# Side-chain replacements in a minibinder against a Burkholderiales acetyltransferase

The target was an acetyltransferase from Burkholderiales.

Target sequence: MLARHTLIDYDREMALVAVYKERAPARDGEFSEAEHMIGVSRYIANPDLTSCEFSLVVDDKFNGQGLGSRLMLSIMDVARHKGLSEIDGLALVNNASILKLIKNLGFQIQTCAEGPDFKLCRKTL

Starting binder: DLVLRLLRKAAKKSGLDADIRRKKNESGRNVYVVRIRIEDDIDVFLEAAKKLAFQVWDQLPEEERKSANFVFEYEKLR

The two are predicted to dock like this:
């Protein structure tokens, strides 16, 4: 997933990743030590270096524990420290928990020009 | 590698149990992955990661600061 292949694809990218290690059975019945992602927040600065795009993923098992808000607030603090003045993102219209979280963090939620499946979430840093 | 040295120095000064790796992304640029092993709650990790990043950026020349991006990984011990 994100931690394995594409976590950082751009020079303008910053990420906060939460993982844990546990001893889990392999598919063949043997135990192995495996890493599991709990959640990720990240931003990718746009080429003008004044705004960035966020993404947020939280494992369903950890949903409802405030992890998403803590990850978002932290990545926003990092973006602000880097001198970025705006952070944007797309959220699925049917993802009520993410939209509520983002709205509670003070983002403006707008219709998206690309179609009805997404909302544009924007905030001044 | 100045960024790598500063990251390791800052983590040691802060008493953090951190494994720090430099990797190349798909475009061939440096990516610094800082895995912090911590028994405390994720909030402690988040503050430690921000403090470490800010400390390193404050010590970098301006032109290097803009391109110094980090991946912080929280590894909770059980």
């Amino acid at each position: 997933m994100l931690a394995r292949h594409t976590l950082i694809d751009y020079d303008r990218e910053m990420a906060l990743v939460a993982v844990y290690k546990e001893r889990a059975p392999a598919r063949d019945g043997e135990f192995s030590e495996a890493e599991h992602m709990i959640g990720v927040s990240r931003y990718i600065a746009n080429p003008d270096l004044t705004s960035c795009e966020f993404s947020l993923v939280v494992d369903d098992k950890f949903n409802g524990q405030g992890l998403g808000s803590r990850l978002m607030l932290s990545i926003m603090d990092v973006a602000r420290h880097k001198g970025l003045s705006e952070i944007d993102g797309l959220a699925l219209v049917n993802n009520a928990s993410i939209l509520k979280l983002i709205k509670n963090l003070g983002f403006q939620i707008q219709t998206c020009a690309e179609g009805p499946d997404f909302k544009l979430c924007r905030k001044t840093l | 590698d100045l960024v790598l040295r500063l990251l390791r120095k800052a983590a040691k000064k802060s008493g953090l149990d951190a494994d720090i790796r430099r990797k190349k992304n798909e475009s061939g640029r440096n990516v610094y992955v800082v895995r912090i092993r911590i028994e405390d709650d994720i909030d402690v990790f988040l503050e430690a990661a921000k403090k470490l990043a800010f400390q390193v950026w404050d010590q970098l020349p301006e032109e290097e600061r803009k391109s110094a991006n980090f991946v912080f990984e929280y590894e909770k011990l059980r």

All structures and binding effects described here are model predictions, not experimental findings.

## K50D, F54H, F70L and F72K

The combined K50D, F54H, F70L and F72K change was predicted to hurt binding severely, and no reliable complex was obtained. In the starting binder's second helix, Lys50 formed a salt bridge with target Asp77, and Phe54 lay against target Val78 and His81. Phe70 and Phe72, in its third strand, covered target Met14 and Leu16. Placing an acid near Asp77 and a lysine on a hydrophobic patch were both plausible causes, though neither was isolated.

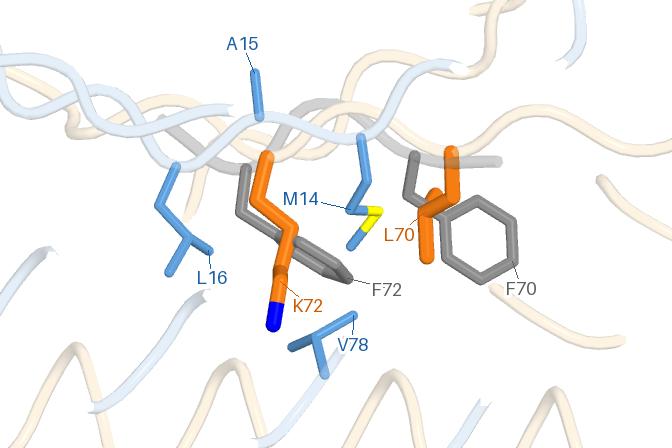
F72K and F70L laid onto the earlier design's pose near target Met14, Ala15, Leu16 and Val78, with old side chains gray, new ones orange and target residues blue. Each close-up shows one of several predicted models, with close polar atoms joined by dashes; the text counts only contacts that most of the models share.

## R65I and K66A

The R65I and K66A mutant was expected to bind about as well as the starting design. Both positions lay in the binder's third helix. Ile65, like the arginine, only grazed target Lys82. Ala66 rested against target Tyr10 and Arg12, whereas the lysine had no stable partner. This gain may have been offset by the loss of binder contacts with target Leu67 and, through Trp57, with target Met14.

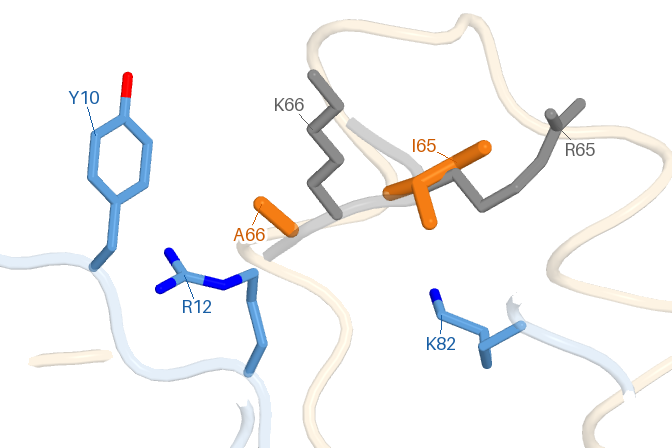
K66A and R65I near target Tyr10, Arg12 and Lys82, with the old binder laid onto the new pose.

## A68V

The binder bearing A68V engaged the target more tightly in the model and became the best design so far. This loop residue, just before the third strand, went from brushing target Lys82 to brushing target Asp11, Arg12 and Glu13. Binder Phe70 gained a backbone hydrogen bond with target Glu13, and binder Lys66 reached target Leu49, while the second helix lost some contacts. Valine favors an extended backbone, so it may have acted indirectly by steadying the start of the strand.

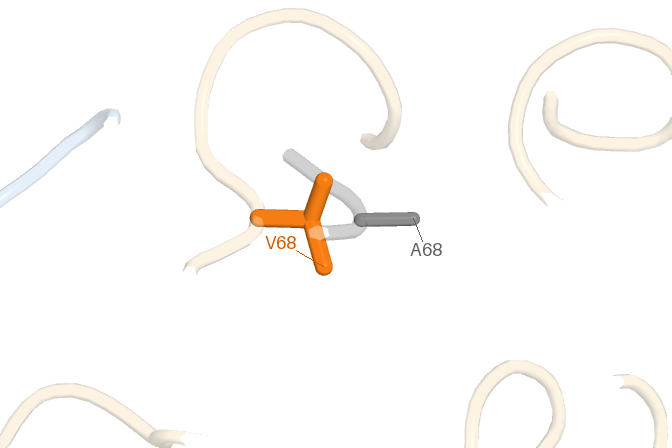
A68V, with no target residue close enough to be drawn.

## N25L

On the A68V background, the N25L mutant's predicted grip was looser than before. Asn25, in the binder's first strand, had contacted target Tyr10 and hydrogen-bonded to its backbone. Leucine, whose side chain cannot form that bond, lay against target Asp9 instead. Binder Arg65 and Asn69 also lost hydrogen bonds, suggesting that the polar side chain had helped position this region.

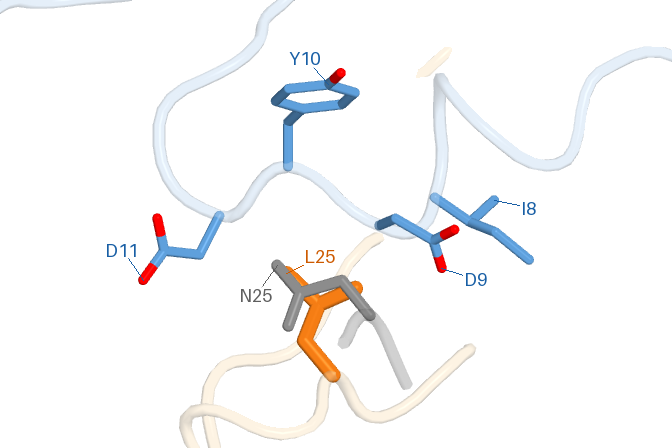
N25L near target Ile8, Asp9, Tyr10 and Asp11, with the old binder laid onto the new pose.

## S27A, R29Q, F45I and R65Y

For S27A, R29Q, F45I and R65Y together, the model expected binding to fall sharply and could not place the binder reliably. In the best design so far, Ser27 skimmed the target's loop, Arg29 paired with target Asp11, Phe45 touched target Leu16, and Arg65 hydrogen-bonded to target Lys82 through a backbone group. Glutamine could not preserve the salt bridge, and isoleucine offered less hydrophobic surface, but their individual costs remained unknown.

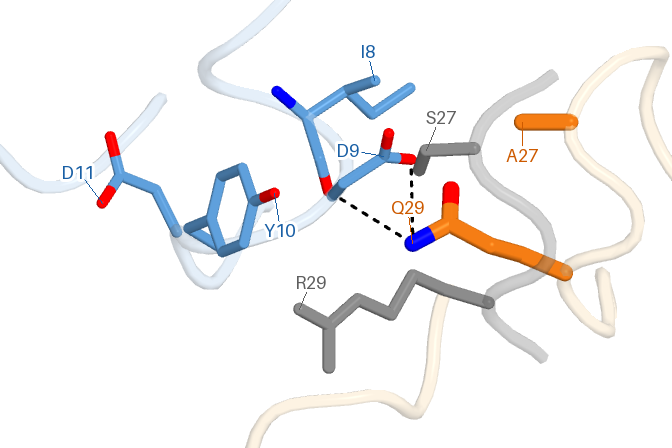
R29Q and S27A near target Ile8, Asp9, Tyr10 and Asp11.

## L46W

Carrying L46W, the binder was greatly impaired in predicted binding, with no dependable docking arrangement. Leu46, in the second helix, had fitted against Arg70 and Ser74 of the target's helix. The much larger indole ring probably could not be accommodated between the two helices. This single replacement suggested that space here mattered more than added hydrophobic surface.

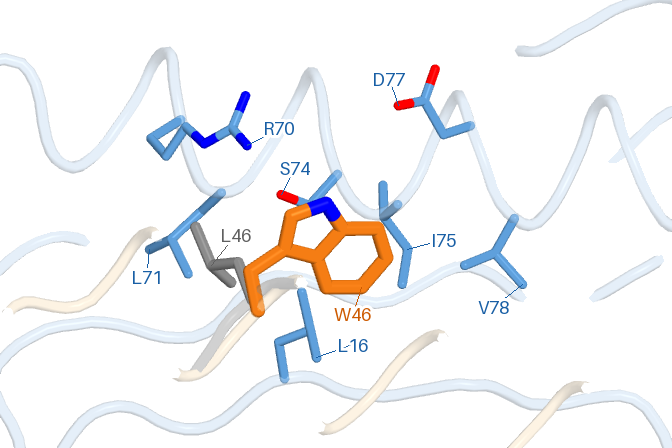
L46W near target Leu16, Arg70, Leu71, Ser74, Ile75, Asp77 and Val78.

## I42P

The I42P change was predicted to hurt binding. Ile42, early in the binder's second helix, had sat against target Leu67, which proline scarcely reached. Despite some new contacts elsewhere, binder Leu46 lost target Ser74, and binder Arg29 lost its salt bridge with target Asp11. Proline's short, constrained ring may have both reduced the hydrophobic contact and shifted the helix.

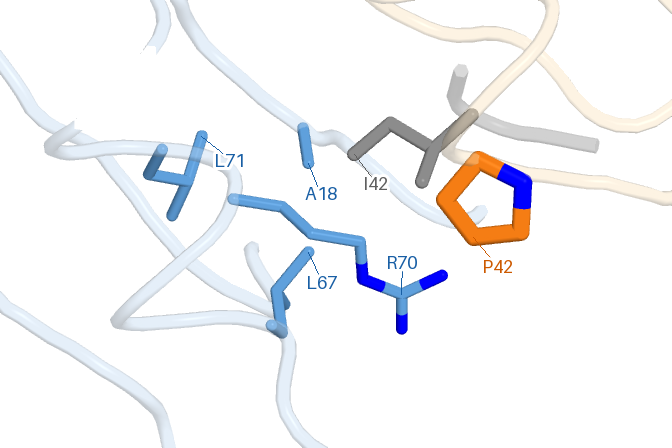
I42P near target Ala18, Leu67, Arg70 and Leu71.

## K50A, S67I, F70V and E75Y

The K50A, S67I, F70V and E75Y mutant was expected to bind far less tightly than the best design so far, and its placement was uncertain. The replacements removed the charges that paired binder Lys50 with target Asp77 and binder Glu75 with target Lys21. They also shrank the side chain covering target Met14, while Ser67 had made only marginal contact. The losses may have compounded one another.

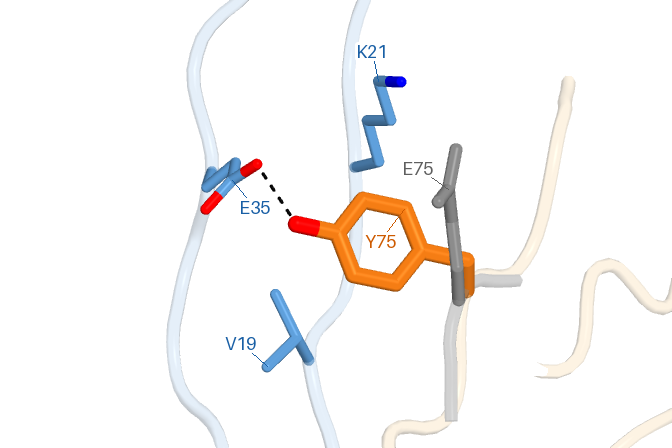
E75Y near target Val19, Lys21 and Glu35.

## D58N

The binder bearing D58N engaged the target about as tightly in the model as the best design so far, and was not retained. Asp58, in the second helix, had only grazed target His81, and asparagine made no persistent contact. The charge at this peripheral position apparently contributed little.

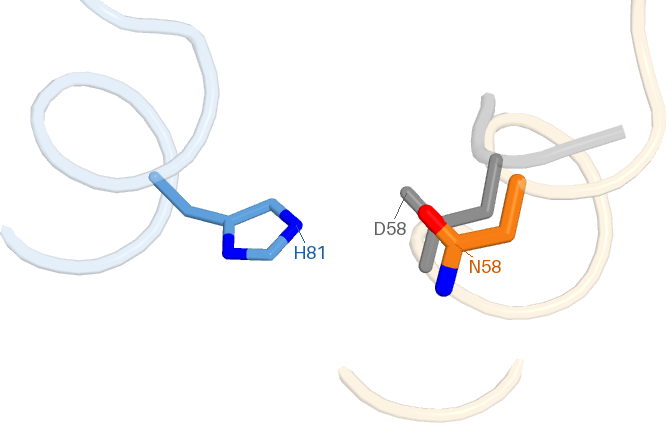
D58N near target His81.

## R35E

The R35E mutant's predicted grip was no tighter or looser than before. Arg35, in the binder's second strand, had formed a salt bridge with target Glu35 while lying near the like-charged target Lys21. Glutamate reversed the arrangement, pairing with the lysine and approaching the acid. The exchange appeared to cancel out, and arginine was kept.

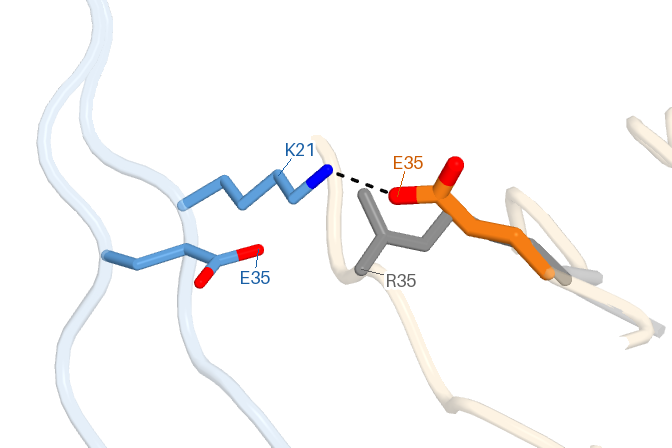
R35E near target Lys21 and Glu35.

## Y74F and R78N

For Y74F with R78N, the model expected binding to rise, and this mutant became the best design so far. Phe74, in the third strand, preserved the tyrosine's backbone hydrogen bonds with target Val17 and Val19 and its contact with target Ala18. The terminal Asn78 lightly touched target Lys21, whereas arginine had no stable partner. Removing a hydroxyl near nonpolar residues or a positive charge near Lys21 could have helped, but the nearly unchanged contacts did not explain the gain.

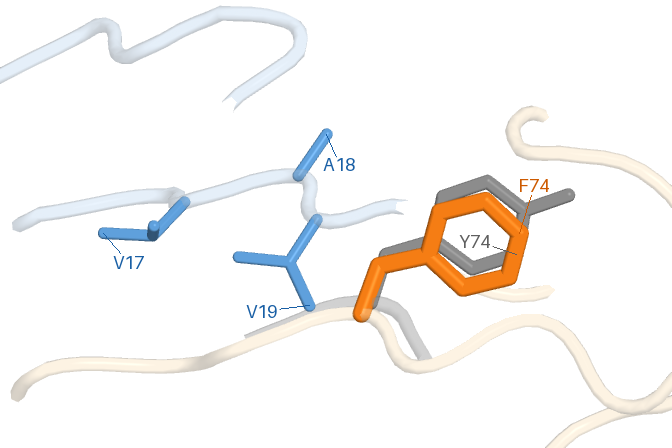
Y74F near target Val17, Ala18 and Val19.

## S67F

Carrying S67F, the binder was impaired in predicted binding relative to the new best design. Ser67, in the third helix, had skimmed target Asp11 and Arg12, and phenylalanine found no lasting contact. Neighboring binder residues Arg65, Lys66 and Asn69 lost interactions with target Lys82, Leu49 and Asp11, respectively. The bulky ring probably disturbed this segment beside a charged loop.

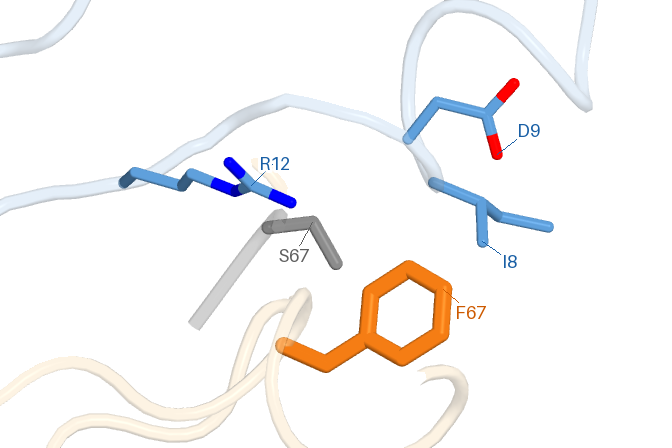
S67F near target Ile8, Asp9 and Arg12.

## S27Q and K76L

The S27Q and K76L change was predicted to be roughly neutral and was not retained. Both original residues had been marginal to the interface. Gln27, in a binder loop, hydrogen-bonded to the backbone of target Tyr10. Leu76, in the third strand, formed a backbone hydrogen bond with target Val19 and touched target Ile38. These added contacts did not explain the lack of improvement.

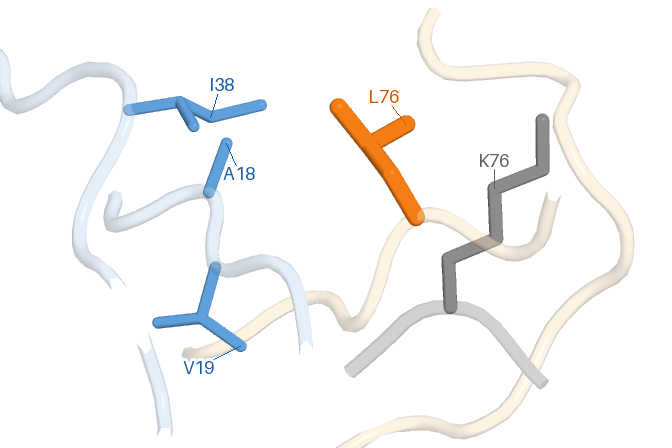
K76L near target Ala18, Val19 and Ile38.

## R35Y, L46F, A53L and F74R

The R35Y, L46F, A53L and F74R mutant was expected to bind far less tightly than the best design so far, and yielded no credible complex. Binder Leu46 had contacted target Leu16, Arg70 and Ser74, so phenylalanine may have crowded the site, as proposed for tryptophan. The other replacements removed a salt bridge with target Glu35, added bulk near target Met14, and put a charge where the binder had covered target Ala18. No single cause could be assigned.

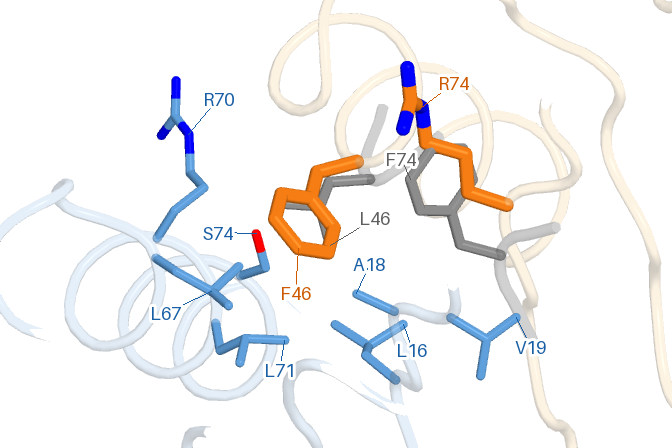
L46F and F74R near target Leu16, Ala18, Val19, Leu67, Arg70, Leu71 and Ser74.

## S27R, E39K, K76F and L77S

The binder bearing S27R, E39K, K76F and L77S engaged the target more tightly in the model and became the best design so far. The original residues had made little or no contact. Arg27 lay along target Ile8 and Tyr10 and hydrogen-bonded to the Ile8 backbone. Phe76 covered target Tyr20 and Ile38 and formed backbone hydrogen bonds with target Val19 and Lys21. Ser77 touched target Lys21, while Lys39 remained without a partner.

Elsewhere, binder Asp41 paired with target Arg70 and binder Asn78 bonded to the backbone of target Arg23, although some hydrophobic contacts were lost or exchanged. Longer strand pairing and fuller coverage of the target's loop plausibly contributed, but no replacement was tested alone.

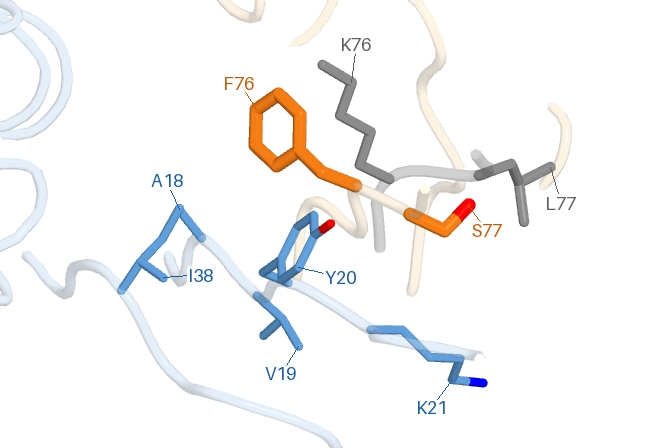
K76F and L77S near target Ala18, Val19, Tyr20, Lys21 and Ile38.

## D43K, F72M, E75V and F76W

With D43K, F72M, E75V and F76W, the mutant's predicted grip was looser than before. Binder Lys43 and Val75 still touched target Arg70 and Lys21, respectively, but the salt bridges were gone. Met72 kept the phenylalanine's contacts, and Trp76 additionally reached target Ala18. Binder Phe70 lost its backbone bond with target Glu13. The lost charge pairs may have outweighed the gains, which included a salt bridge between binder Arg27 and target Asp11.

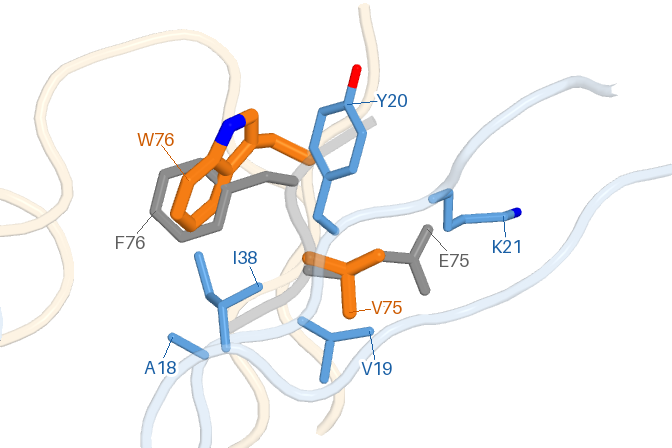
F76W and E75V near target Ala18, Val19, Tyr20, Lys21 and Ile38.

## The final design

The best design overall carried S27R, E39K, A68V, Y74F, K76F, L77S and R78N. It had a confidently modelled interface and was predicted to bind far better than the starting binder.

Final binder: DLVLRLLRKAAKKSGLDADIRRKKNERGRNVYVVRIRIKDDIDVFLEAAKKLAFQVWDQLPEEERKSVNFVFEFEFSN

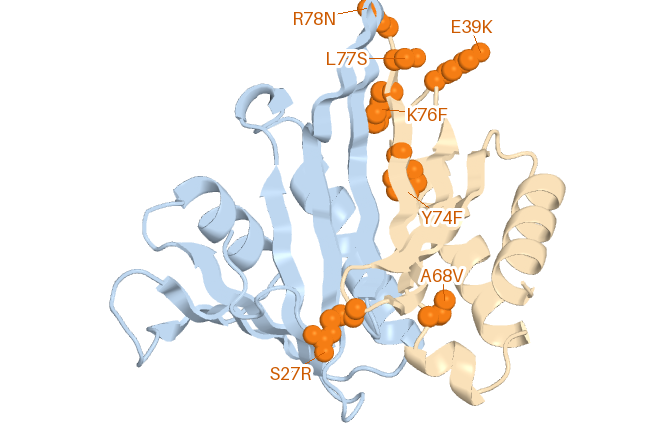
The whole final complex, with the target pale blue, the binder pale orange and side chains that differ from the start as orange spheres.

## What the target wants from a binder

The predictions favored a binder strand paired backbone to backbone with the target from Glu13 to Lys21. Phenylalanines at binder positions 70, 72, 74 and 76 covered target Met14, Leu16, Tyr20 and Ile38, and valine was preferred to alanine at position 68, just before this strand.

Against the target's helix, the favored arrangement had a modestly sized leucine at binder position 46 and aromatic rings at 54 and 57 over target Val78. Complementary charges accompanied this surface: binder Asp41 and Asp43 for target Arg70, Lys50 for target Asp77, Glu75 for target Lys21, and Arg29 for target Asp11. Along the target's Ile8 to Tyr10 loop, the best design used hydrogen-bonding side chains, Asn25 and Arg27. Support for most of these choices came from modelled contacts and combined replacements.

Single replacements argued against tryptophan at binder position 46, proline at 42, leucine at 25 and phenylalanine at 67. Mutants that removed salt bridges without forming a replacement at the same position also fared worse, although always alongside other changes. Charge reversal at binder position 35 and charge removal at 58 made little predicted difference.